# Nanobody design against an Albugo MPN domain-containing protein

The target was an MPN domain-containing protein from Albugo, and the sequence used may cover only one domain of it. Its binding site combined two helical stretches with an adjoining loop. The binder was a 115-residue nanobody, numbered here sequentially along its chain, as is the target. All structures and outcomes were computed, and none was tested experimentally.

Target sequence: MCDYQLSVDAHIKILLHAAAHPASTCHGLLLAEHARTKVINITDAIPLFHHDSPLAPITEVACATVDAYCQQESQRIVGYYQARDKTSDNGKTPLLTHYGERMADKLLSLCPQACIVLVDEQKLDDDKEFGLHLLVQDGKKGWLPKNSQLVAKLRTDERRKNIIESFARMTQDSDAQIYDFDDHLDDVSKDWKNPNFGALMRLNV

Starting nanobody: QVQLVESGGGLVQAGGSLRLSCAASGFTISDNAMAWYRQAPGKEREWVAAILEAIDYTKYADSVKGRFTISRDNAKNTVYLQMNSLKPEDTAVYYCYVNLSGPYWGQGTQVTVSA

Folding the sequences together gives this model.
């Protein structure tokens, strides 16, 4: 069993993607460096879609494009994230959609350490967990919540303060808009790589 | 230094064909989405076609769909726009485009389609 860590930058990207589309399901991929370790350090998140059920041909295009990017950058796809509205209705609405299950199953066939990060958009202002859940495949039982303590163990009071402050600053900054692959399909000037994100995270503006 | 140089424009009769080329230097075209835009006199620049990075997934504006084909030759670092069944309303300056942490445009090539 491996552990997971989530970088501040990847965490903020996921939150910004979700916040930009509060009425939609958001999807993306999680990247890590190639190192084979007991701890998978998720260093980046790649926003893909803001639709409930992206079409299979478009999903194939997006995944191939991100895979080529990963080869250039010496990274690998290690997971999938999904952010949804409506996960708080007494648990009746599934956190993970059927589309998300299919994506995660495909990733698992390519990466045995694949994970899922779910975000409950109704709980984005919850200062304890930011609505984050970690799922892993537990044998043949499907995608199950793996002790949310793995995500909580990545958080400290200082880390949580940093996330809250960074998220607030980035949402107020019009230059910090996150684009996803849906945006890129409609306008190639909207770069799903978000190449200025890191610099914006480091600036006090 | 990033450069985009368009060529292949000219005067053609309605129903004719032209092939535009965009020779790129200073970056690798297969790593970046590339697009063609056009601007008719007195009008805003409008998107025409795009080809995505890494793979040959293409998109077209409705006004050119079925008539224009965007393609690339990675060995020559060149993007093409094959324009068939040209109409007078296709008359414009055509620009090649790439976004490399900011927009880069070519100088443009004139396409004139006579009735």
């Amino acid at each position: 069993m491996c552990d997971y860590q989530l970088s501040v930058d990847a965490h903020i990207k996921i939150l910004l993607h979700a916040a930009a589309h509060p009425a939609s399901t958001c999807h993306g991929l999680l990247l890590a460096e190639h190192a084979r370790t007991k701890v998978i350090n998720i260093t980046d998140a790649i926003p893909l879609f803001h639709h409930d059920s992206p079409l299979a041909p478009i999903t194939e295009v997006a995944c191939a494009t991100v895979d080529a990017y990963c080869q250039q950058e010496s990274q690998r796809i290690v997971g999938y994230y999904q952010a949804r509205d409506k996960t708080s209705d007494n648990g009746k609405t599934p956190l993970l959609t059927h589309y998300g299950e299919r994506m995660a199953d495909k990733l698992l066939s390519l990466c045995p350490q694949a994970c899922i990060v779910l975000v409950d958009e109704q709980k984005l202002d919850d200062d304890k967990e930011f609505g984050l859940h970690l799922l892993v495949q537990d044998g043949k039982k499907g995608w199950l919540p793996k002790n949310s303590q793995l995500v909580a163990k990545l958080r400290t009071d200082e880390r949580r303060k940093n996330i809250i402050e960074s998220f607030a600053r980035m949402t107020q900054d019009s230059d910090a808009q996150i684009y996803d692959f849906d945006d890129h399909l409609d306008d190639v000037s909207k770069d799903w790589k978000n190449p200025n994100f890191g610099a914006l995270m480091r600036l006090n503006v | 230094q990033v450069q985009l140089v368009e060529s292949g424009g000219g005067l053609v009769q309605a129903g004719g064909s032209l092939r535009l080329s965009c020779a790129a230097s200073g970056f690798t075209i297969s790593d970046n989405a590339m697009a063609w835009y056009r601007q008719a006199p007195g009008k805003e620049r409008e998107w025409v076609a795009a080809i995505l990075e890494a793979i040959d997934y293409t998109k077209y504006a409705d006004s050119v769909k079925g008539r224009f084909t965007i393609s690339r030759d990675n060995a020559k670092n060149t993007v093409y726009l094959q324009m068939n069944s040209l109409k007078p309303e296709d008359t414009a300056v055509y620009y090649c485009y790439v976004n490399l942490s900011g927009p880069y445009w070519g100088q443009g090539t004139q396409v004139t389609v006579s009735a």

At the start, the binder's CDR2 lay against the target helices, which carry Ile58, Val61 and Thr65 on one stretch and Phe181, His184, Leu185 and Asp186 on the other. CDR1 and CDR3 met the target loop around Val188 and Ser189. In each round, a script applied two mutations to the working design, the best one so far.

## The helical face and the adjoining loop

Round 1 made Ile55→Leu in CDR2 and Tyr97→Phe in CDR3, and predicted affinity increased. Ile55 had touched only target Val61, whereas leucine also reached Glu60 and Ala64. Phe97 kept tyrosine's contacts with target Val188 and Ser189, so the hydroxyl seemed dispensable. Binder Ala54 gained contact with target Ala64, while binder Tyr57 lost target Leu185. Leucine branches farther from the backbone and may have covered the helix better, though neither mutation was tested alone. Both were carried forward.

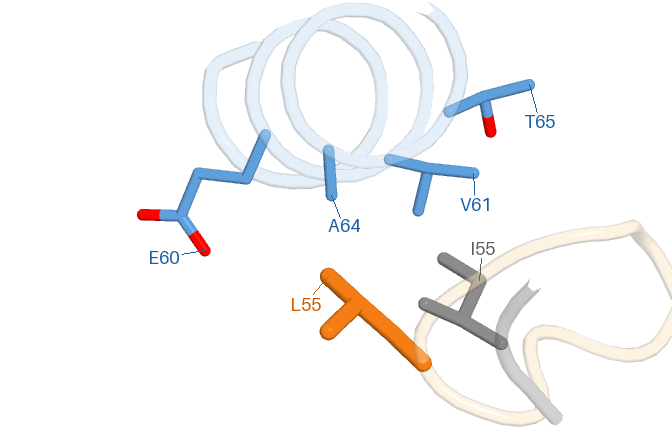
Binder Ile55→Leu is shown near target Glu60, Val61, Ala64 and Thr65, with the old side chain gray, the new one orange and target residues blue. The close-ups each come from a single predicted structure, whose polar contacts are dashed; only those that persist from model to model count as bonds in the text.

Round 2 paired Tyr57→Thr with Lys59→Arg in CDR2 and was strongly disfavored by the calculation. Tyr57 had covered target Ile58 and Val61. Lys59 had lain against target Leu185, hydrogen-bonded to its backbone and formed a salt bridge with Asp186. The variant could not be placed reliably. Threonine may have been too short, or arginine may have fitted poorly despite keeping the charge. The working design stood.

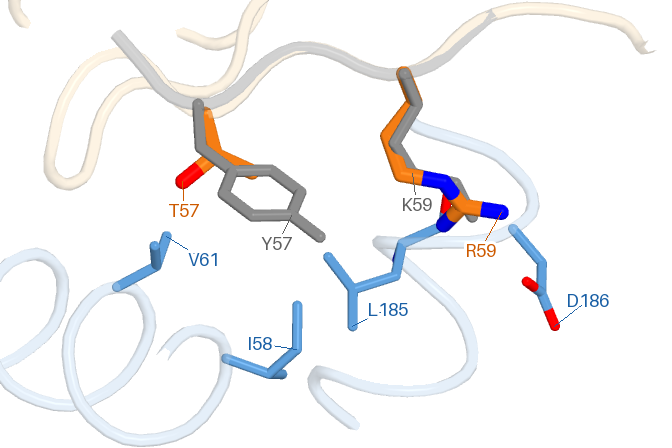
Binder Tyr57→Thr and Lys59→Arg are overlaid on the earlier pose near target Ile58, Val61, Leu185 and Asp186.

In round 3, Tyr57→Phe and the CDR3 mutation Asn99→Leu were predicted to strengthen binding greatly. Phe57 kept the contacts with target Ile58 and Val61, a greasy patch suited to a nonpolar ring. Asn99 had hydrogen-bonded to the backbone of target Ser189, whereas leucine rested against Asp191. Framework Tyr37 now hydrogen-bonded to target Asp187 and the Ser189 backbone, and the backbone of binder Leu100 bonded to target Lys193. Binder Asp31 lost its hydrogen bond to target Gln72. Better seating against the loop may explain the gain, and both mutations were kept.

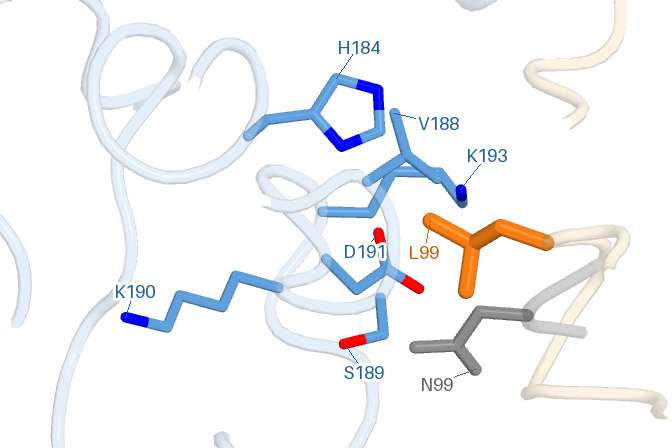
Binder Asn99→Leu is shown with target His184, Val188, Ser189, Lys190, Asp191 and Lys193.

Round 4 introduced Ala54→Phe in CDR2 and Ser101→Arg in CDR3, and predicted affinity fell sharply. Phe54 touched target Ala64, as alanine had. Ser101 had only grazed target Asp191 and Pro195, while arginine formed a salt bridge with Glu73. Binder Ala35 gained target Val188, but binder Leu55 lost target Glu60 and binder Phe57 lost target Val61. The bulky ring may have pushed CDR2 off the helix. The pair was dropped.

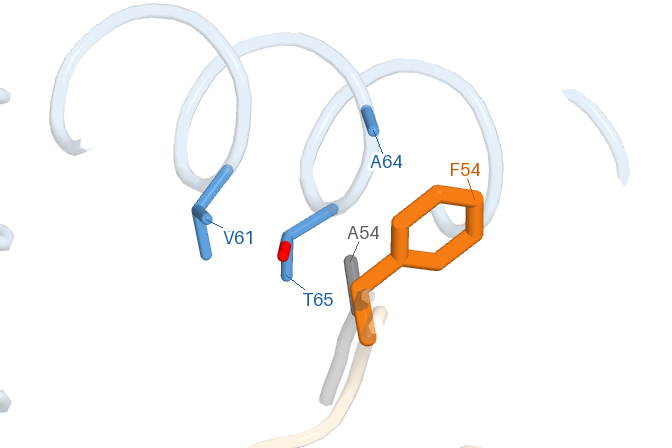
Binder Ala54→Phe is shown beside target Val61, Ala64 and Thr65.

## Between the helices and around target His184

Round 5 combined Leu52→Pro and Phe57→Trp in CDR2, which the calculation heavily disfavored. Leu52 had bridged the helices through target Val61, Phe181 and Leu185, with Phe57 covering target Ile58 and Val61. No dependable binding mode emerged. Proline could have distorted the backbone, and tryptophan could have crowded the patch. Neither was retained.

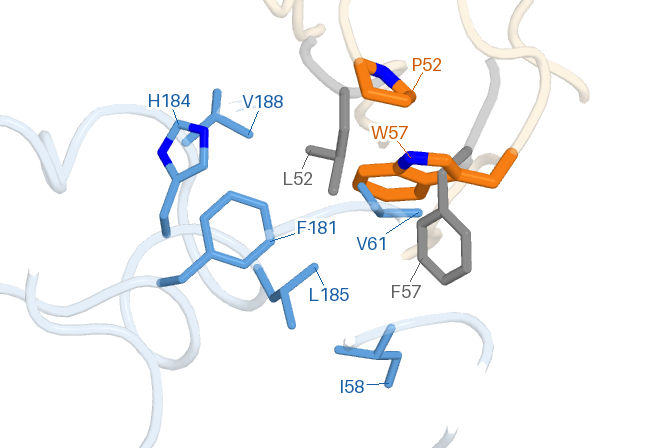
Binder Leu52→Pro and Phe57→Trp are overlaid on the earlier pose near target Ile58, Val61, Phe181, His184, Leu185 and Val188.

Round 6 tried Ala33→Asp in CDR1 with Ser101→Asp, and predicted affinity was essentially unchanged. Ala33 had touched target Val188, whereas aspartate contacted and hydrogen-bonded to His184. Asp101 made no lasting contact. Binder Ala35 picked up target Val188, and binder Tyr37 added contact with target Asp187 and a bond to the Val188 backbone. However, binder Glu53 lost its contacts with target Thr65 and His184, including the hydrogen bond to the histidine. One carboxylate apparently replaced another at His184, and the working design stayed as it was.

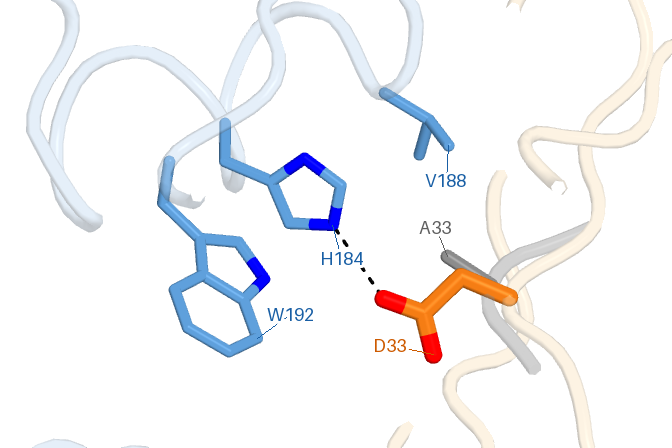
Binder Ala33→Asp is shown near target His184, Val188 and Trp192.

With Leu52→Gly and Ser101→Thr in round 7, predicted affinity decreased steeply. The variant's position on the target was uncertain. Glycine removed the side chain spanning target Val61, Phe181 and Leu185, which seems a likelier cause than a small change at peripheral Ser101. The variant was set aside.

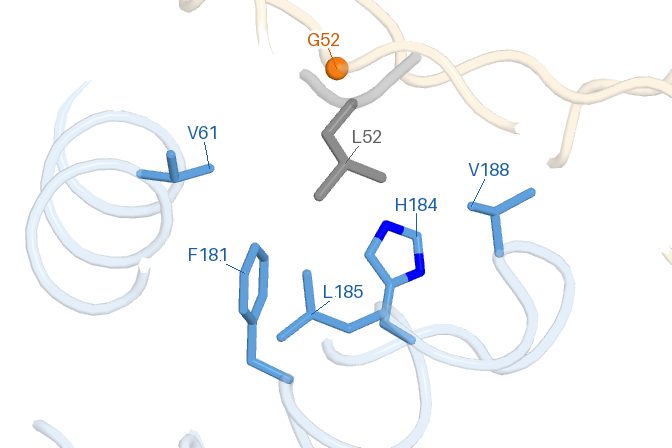
Binder Leu52→Gly is overlaid on the earlier pose among target Val61, Phe181, His184, Leu185 and Val188.

Round 8 restored two starting residues, Leu55→Ile and Leu99→Asn, and was predicted to weaken binding greatly. Leu55 had contacted target Glu60 and Val61, and Leu99 had contacted target Asp191. No reliable complex was found, which the contacts do not explain, since the starting design had docked with both residues. Their effect may depend on the rest of the binder. Both leucines stayed.

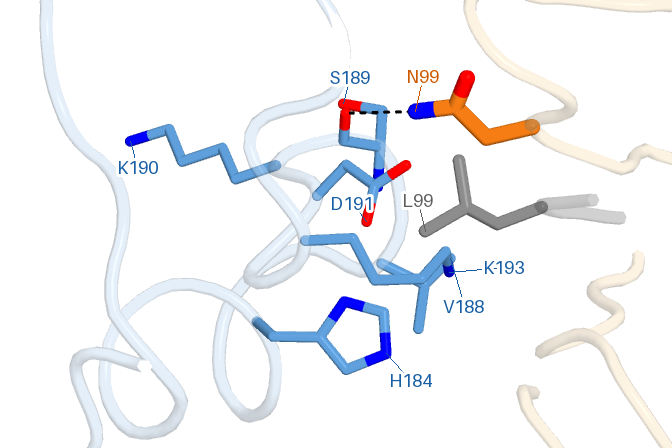
Binder Leu99→Asn is shown with target His184, Val188, Ser189, Lys190, Asp191 and Lys193.

Round 9, Glu53→Thr in CDR2 with Ser101→Thr, was strongly disfavored by the calculation. Glu53 had touched target Thr65 and His184 and hydrogen-bonded to His184 and Trp192. The variant found no convincing placement. Threonine probably could not reach those partners, and nothing else was introduced to bond to the histidine, although a cost from Thr101 cannot be excluded. Neither mutation was kept.

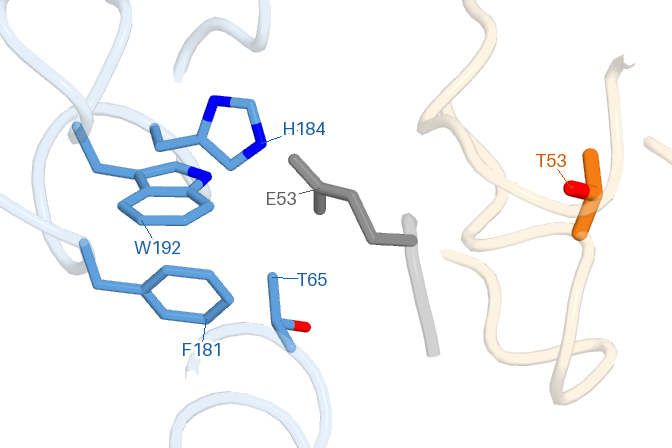
Binder Glu53→Thr is overlaid on the earlier pose near target Thr65, Phe181, His184 and Trp192.

## The helical face and target Asp186

In round 10, Ala33→His and Lys59→Met brought a large decrease in predicted affinity. The binding mode was unresolved. Methionine resembles lysine's hydrocarbon stem but cannot form its salt bridge with target Asp186 or its hydrogen bond to the Leu185 backbone. Histidine may also have been too bulky where Ala33 had met target Val188. The pair was discarded.

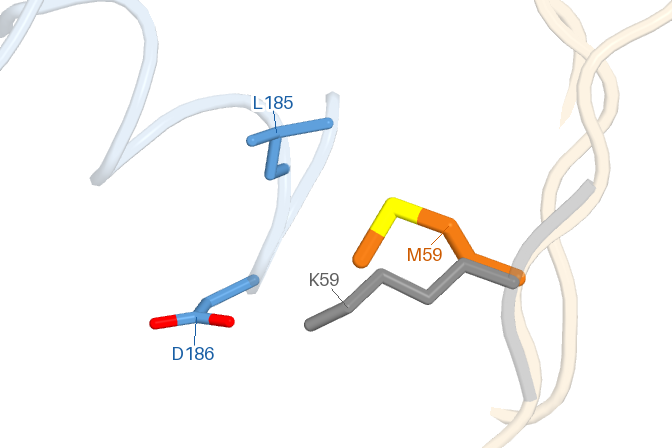
Binder Lys59→Met is overlaid on the earlier pose beside target Leu185 and Asp186.

Round 11 made Ala54→Asp and Leu55→Ile, and the calculation disfavored them by a wide margin. The old residues had lain against target Ala64, Glu60 and Val61, and the variant had no trustworthy placement. Aspartate would put a negative charge on a largely nonpolar surface near target Glu60, and isoleucine may have covered less of the helix. The working design was unchanged.

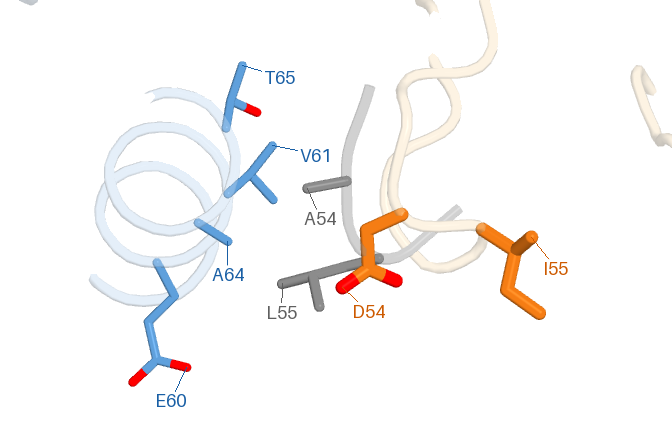
Binder Ala54→Asp and Leu55→Ile are overlaid on the earlier pose near target Glu60, Val61, Ala64 and Thr65.

Phe57→Gly and Lys59→Glu, in round 12, were predicted to weaken binding severely. The complex could not be modelled with confidence. Glycine removed the ring covering target Ile58 and Val61, and glutamate would face target Asp186 with a like charge. Either could account for the result, and both were dropped.

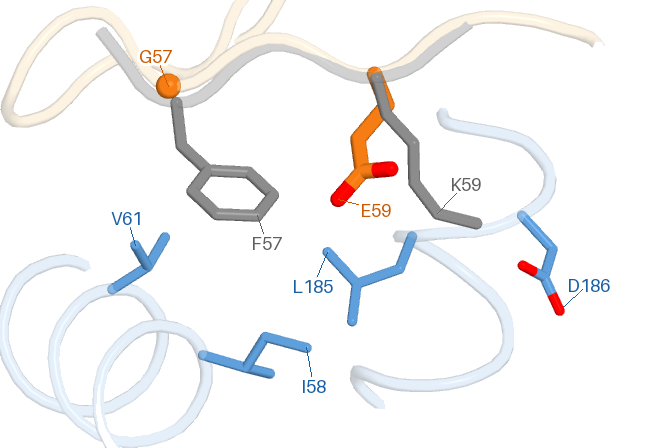
Binder Phe57→Gly and Lys59→Glu are overlaid on the earlier pose near target Ile58, Val61, Leu185 and Asp186.

## The hydrophobic contacts and their polar neighbors

Round 13 tested Leu52→Ile and Phe97→Ile, and predicted affinity dropped markedly. No well-defined pose remained, although both positions stayed hydrophobic. Isoleucine's branch near the backbone may have fitted poorly among target Val61, Phe181 and Leu185, or it may have failed to replace the ring against target Val188 and Ser189. The variant was not adopted.

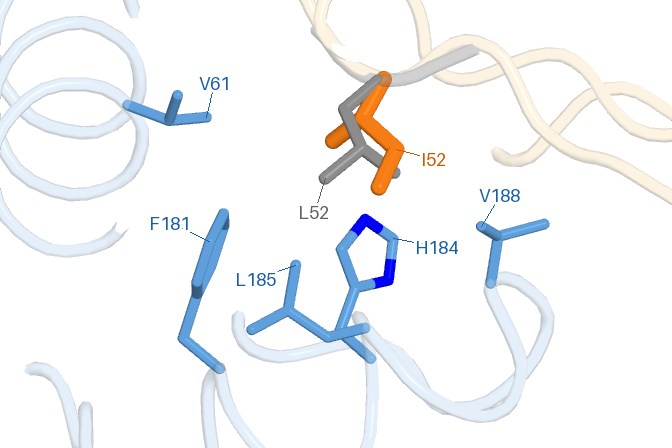
Binder Leu52→Ile is overlaid on the earlier pose among target Val61, Phe181, His184, Leu185 and Val188.

Round 14 combined Ala33→Asp with Glu53→Pro and was favored by the calculation. As in round 6, Asp33 traded alanine's contact with target Val188 for contact and a hydrogen bond with His184, and binder Ala35 and Tyr37 made the same gains on the target loop. Pro53 had no persistent contact, giving up glutamate's interactions with target Thr65, His184 and Trp192. The hydrogen bonds from binder Lys59 to the target Leu185 backbone and from the binder Leu100 backbone to target Lys193 also disappeared. With Asp33 serving the histidine, proline may have removed a redundant charge or stiffened CDR2. Both mutations entered the working design.

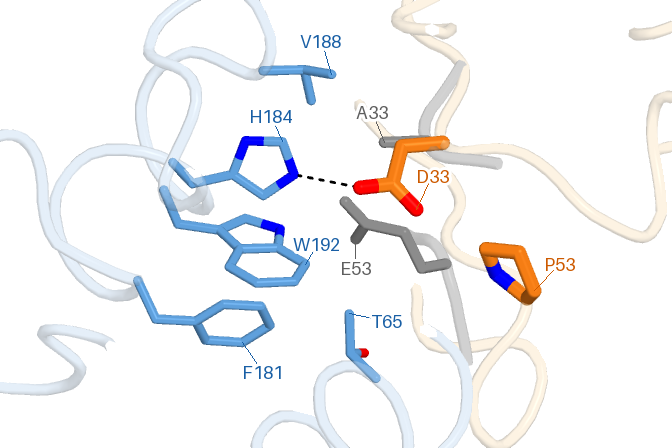
Binder Ala33→Asp and Glu53→Pro are shown near target Thr65, Phe181, His184, Val188 and Trp192.

In round 15, Phe57→Tyr and Lys59→Trp were predicted to weaken binding greatly. Phe57 had by then been touching target Ile58, Val61 and Leu185, and tyrosine kept only Ile58 and Val61. Trp59 contacted target His184, Leu185 and Val188 and hydrogen-bonded to the Leu185 backbone, but lysine's salt bridge with Asp186 was gone. Binder Ala54 also lost contact with target Val61. Tryptophan's broader contact apparently did not repay these losses, and the pair was dropped.

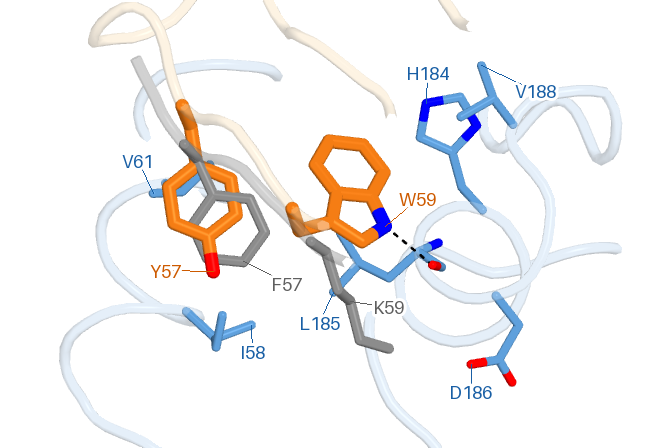
Binder Phe57→Tyr and Lys59→Trp are shown with target Ile58, Val61, His184, Leu185, Asp186 and Val188.

Round 16 made Phe57→Ile and Ser101→Ala, and predicted affinity decreased substantially. The variant could not be docked reliably. Ser101 had merely brushed target Asp191, so the likelier cause was the loss of the ring spanning target Ile58, Val61 and Leu185. Neither mutation was carried forward.

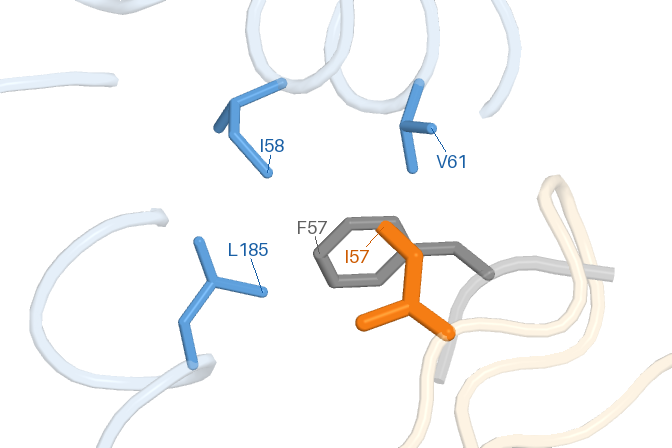
Binder Phe57→Ile is overlaid on the earlier pose near target Ile58, Val61 and Leu185.

## The complex as a whole

The best design came from round 14 and carried Ala33→Asp, Glu53→Pro, Ile55→Leu, Tyr57→Phe, Tyr97→Phe and Asn99→Leu. The calculation strongly favored it over the start, although its interface was modelled with only moderate confidence.

Final nanobody: QVQLVESGGGLVQAGGSLRLSCAASGFTISDNDMAWYRQAPGKEREWVAAILPALDFTKYADSVKGRFTISRDNAKNTVYLQMNSLKPEDTAVYYCFVLLSGPYWGQGTQVTVSA

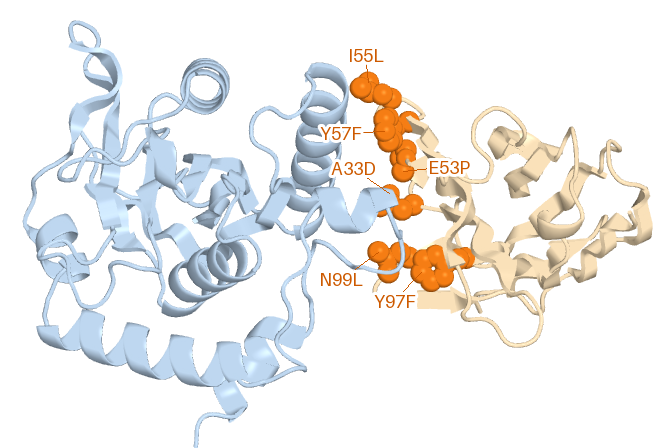
The final complex is shown with the target pale blue, the binder pale orange and the side chains that differ from the start as orange spheres.

On the target helices, the predictions favored closely fitted nonpolar side chains: binder Leu52 against target Phe181, a small Ala54 against target Val61 and Ala64, Leu55 against target Glu60 and Val61, and the Phe57 ring across target Ile58, Val61 and Leu185. Beside these, they favored binder Lys59 paired with target Asp186, and a carboxylate for target His184, best supplied by Asp33 alongside Pro53. Along the target loop, they favored binder Phe97 against Val188 and Ser189 and Leu99 against Asp191, supported by binder Ala35, hydrogen bonds from framework Tyr37, and framework Trp47 against target Asp186 and Asp187.

The predictions disfavored variants that replaced binder Leu52 or Lys59, removed the ring at position 57, put bulk or negative charge at position 54, or returned to isoleucine at position 55. No variant altering peripheral Ser101 was favored. Because mutations always came in pairs, these preferences for individual positions remain inferences.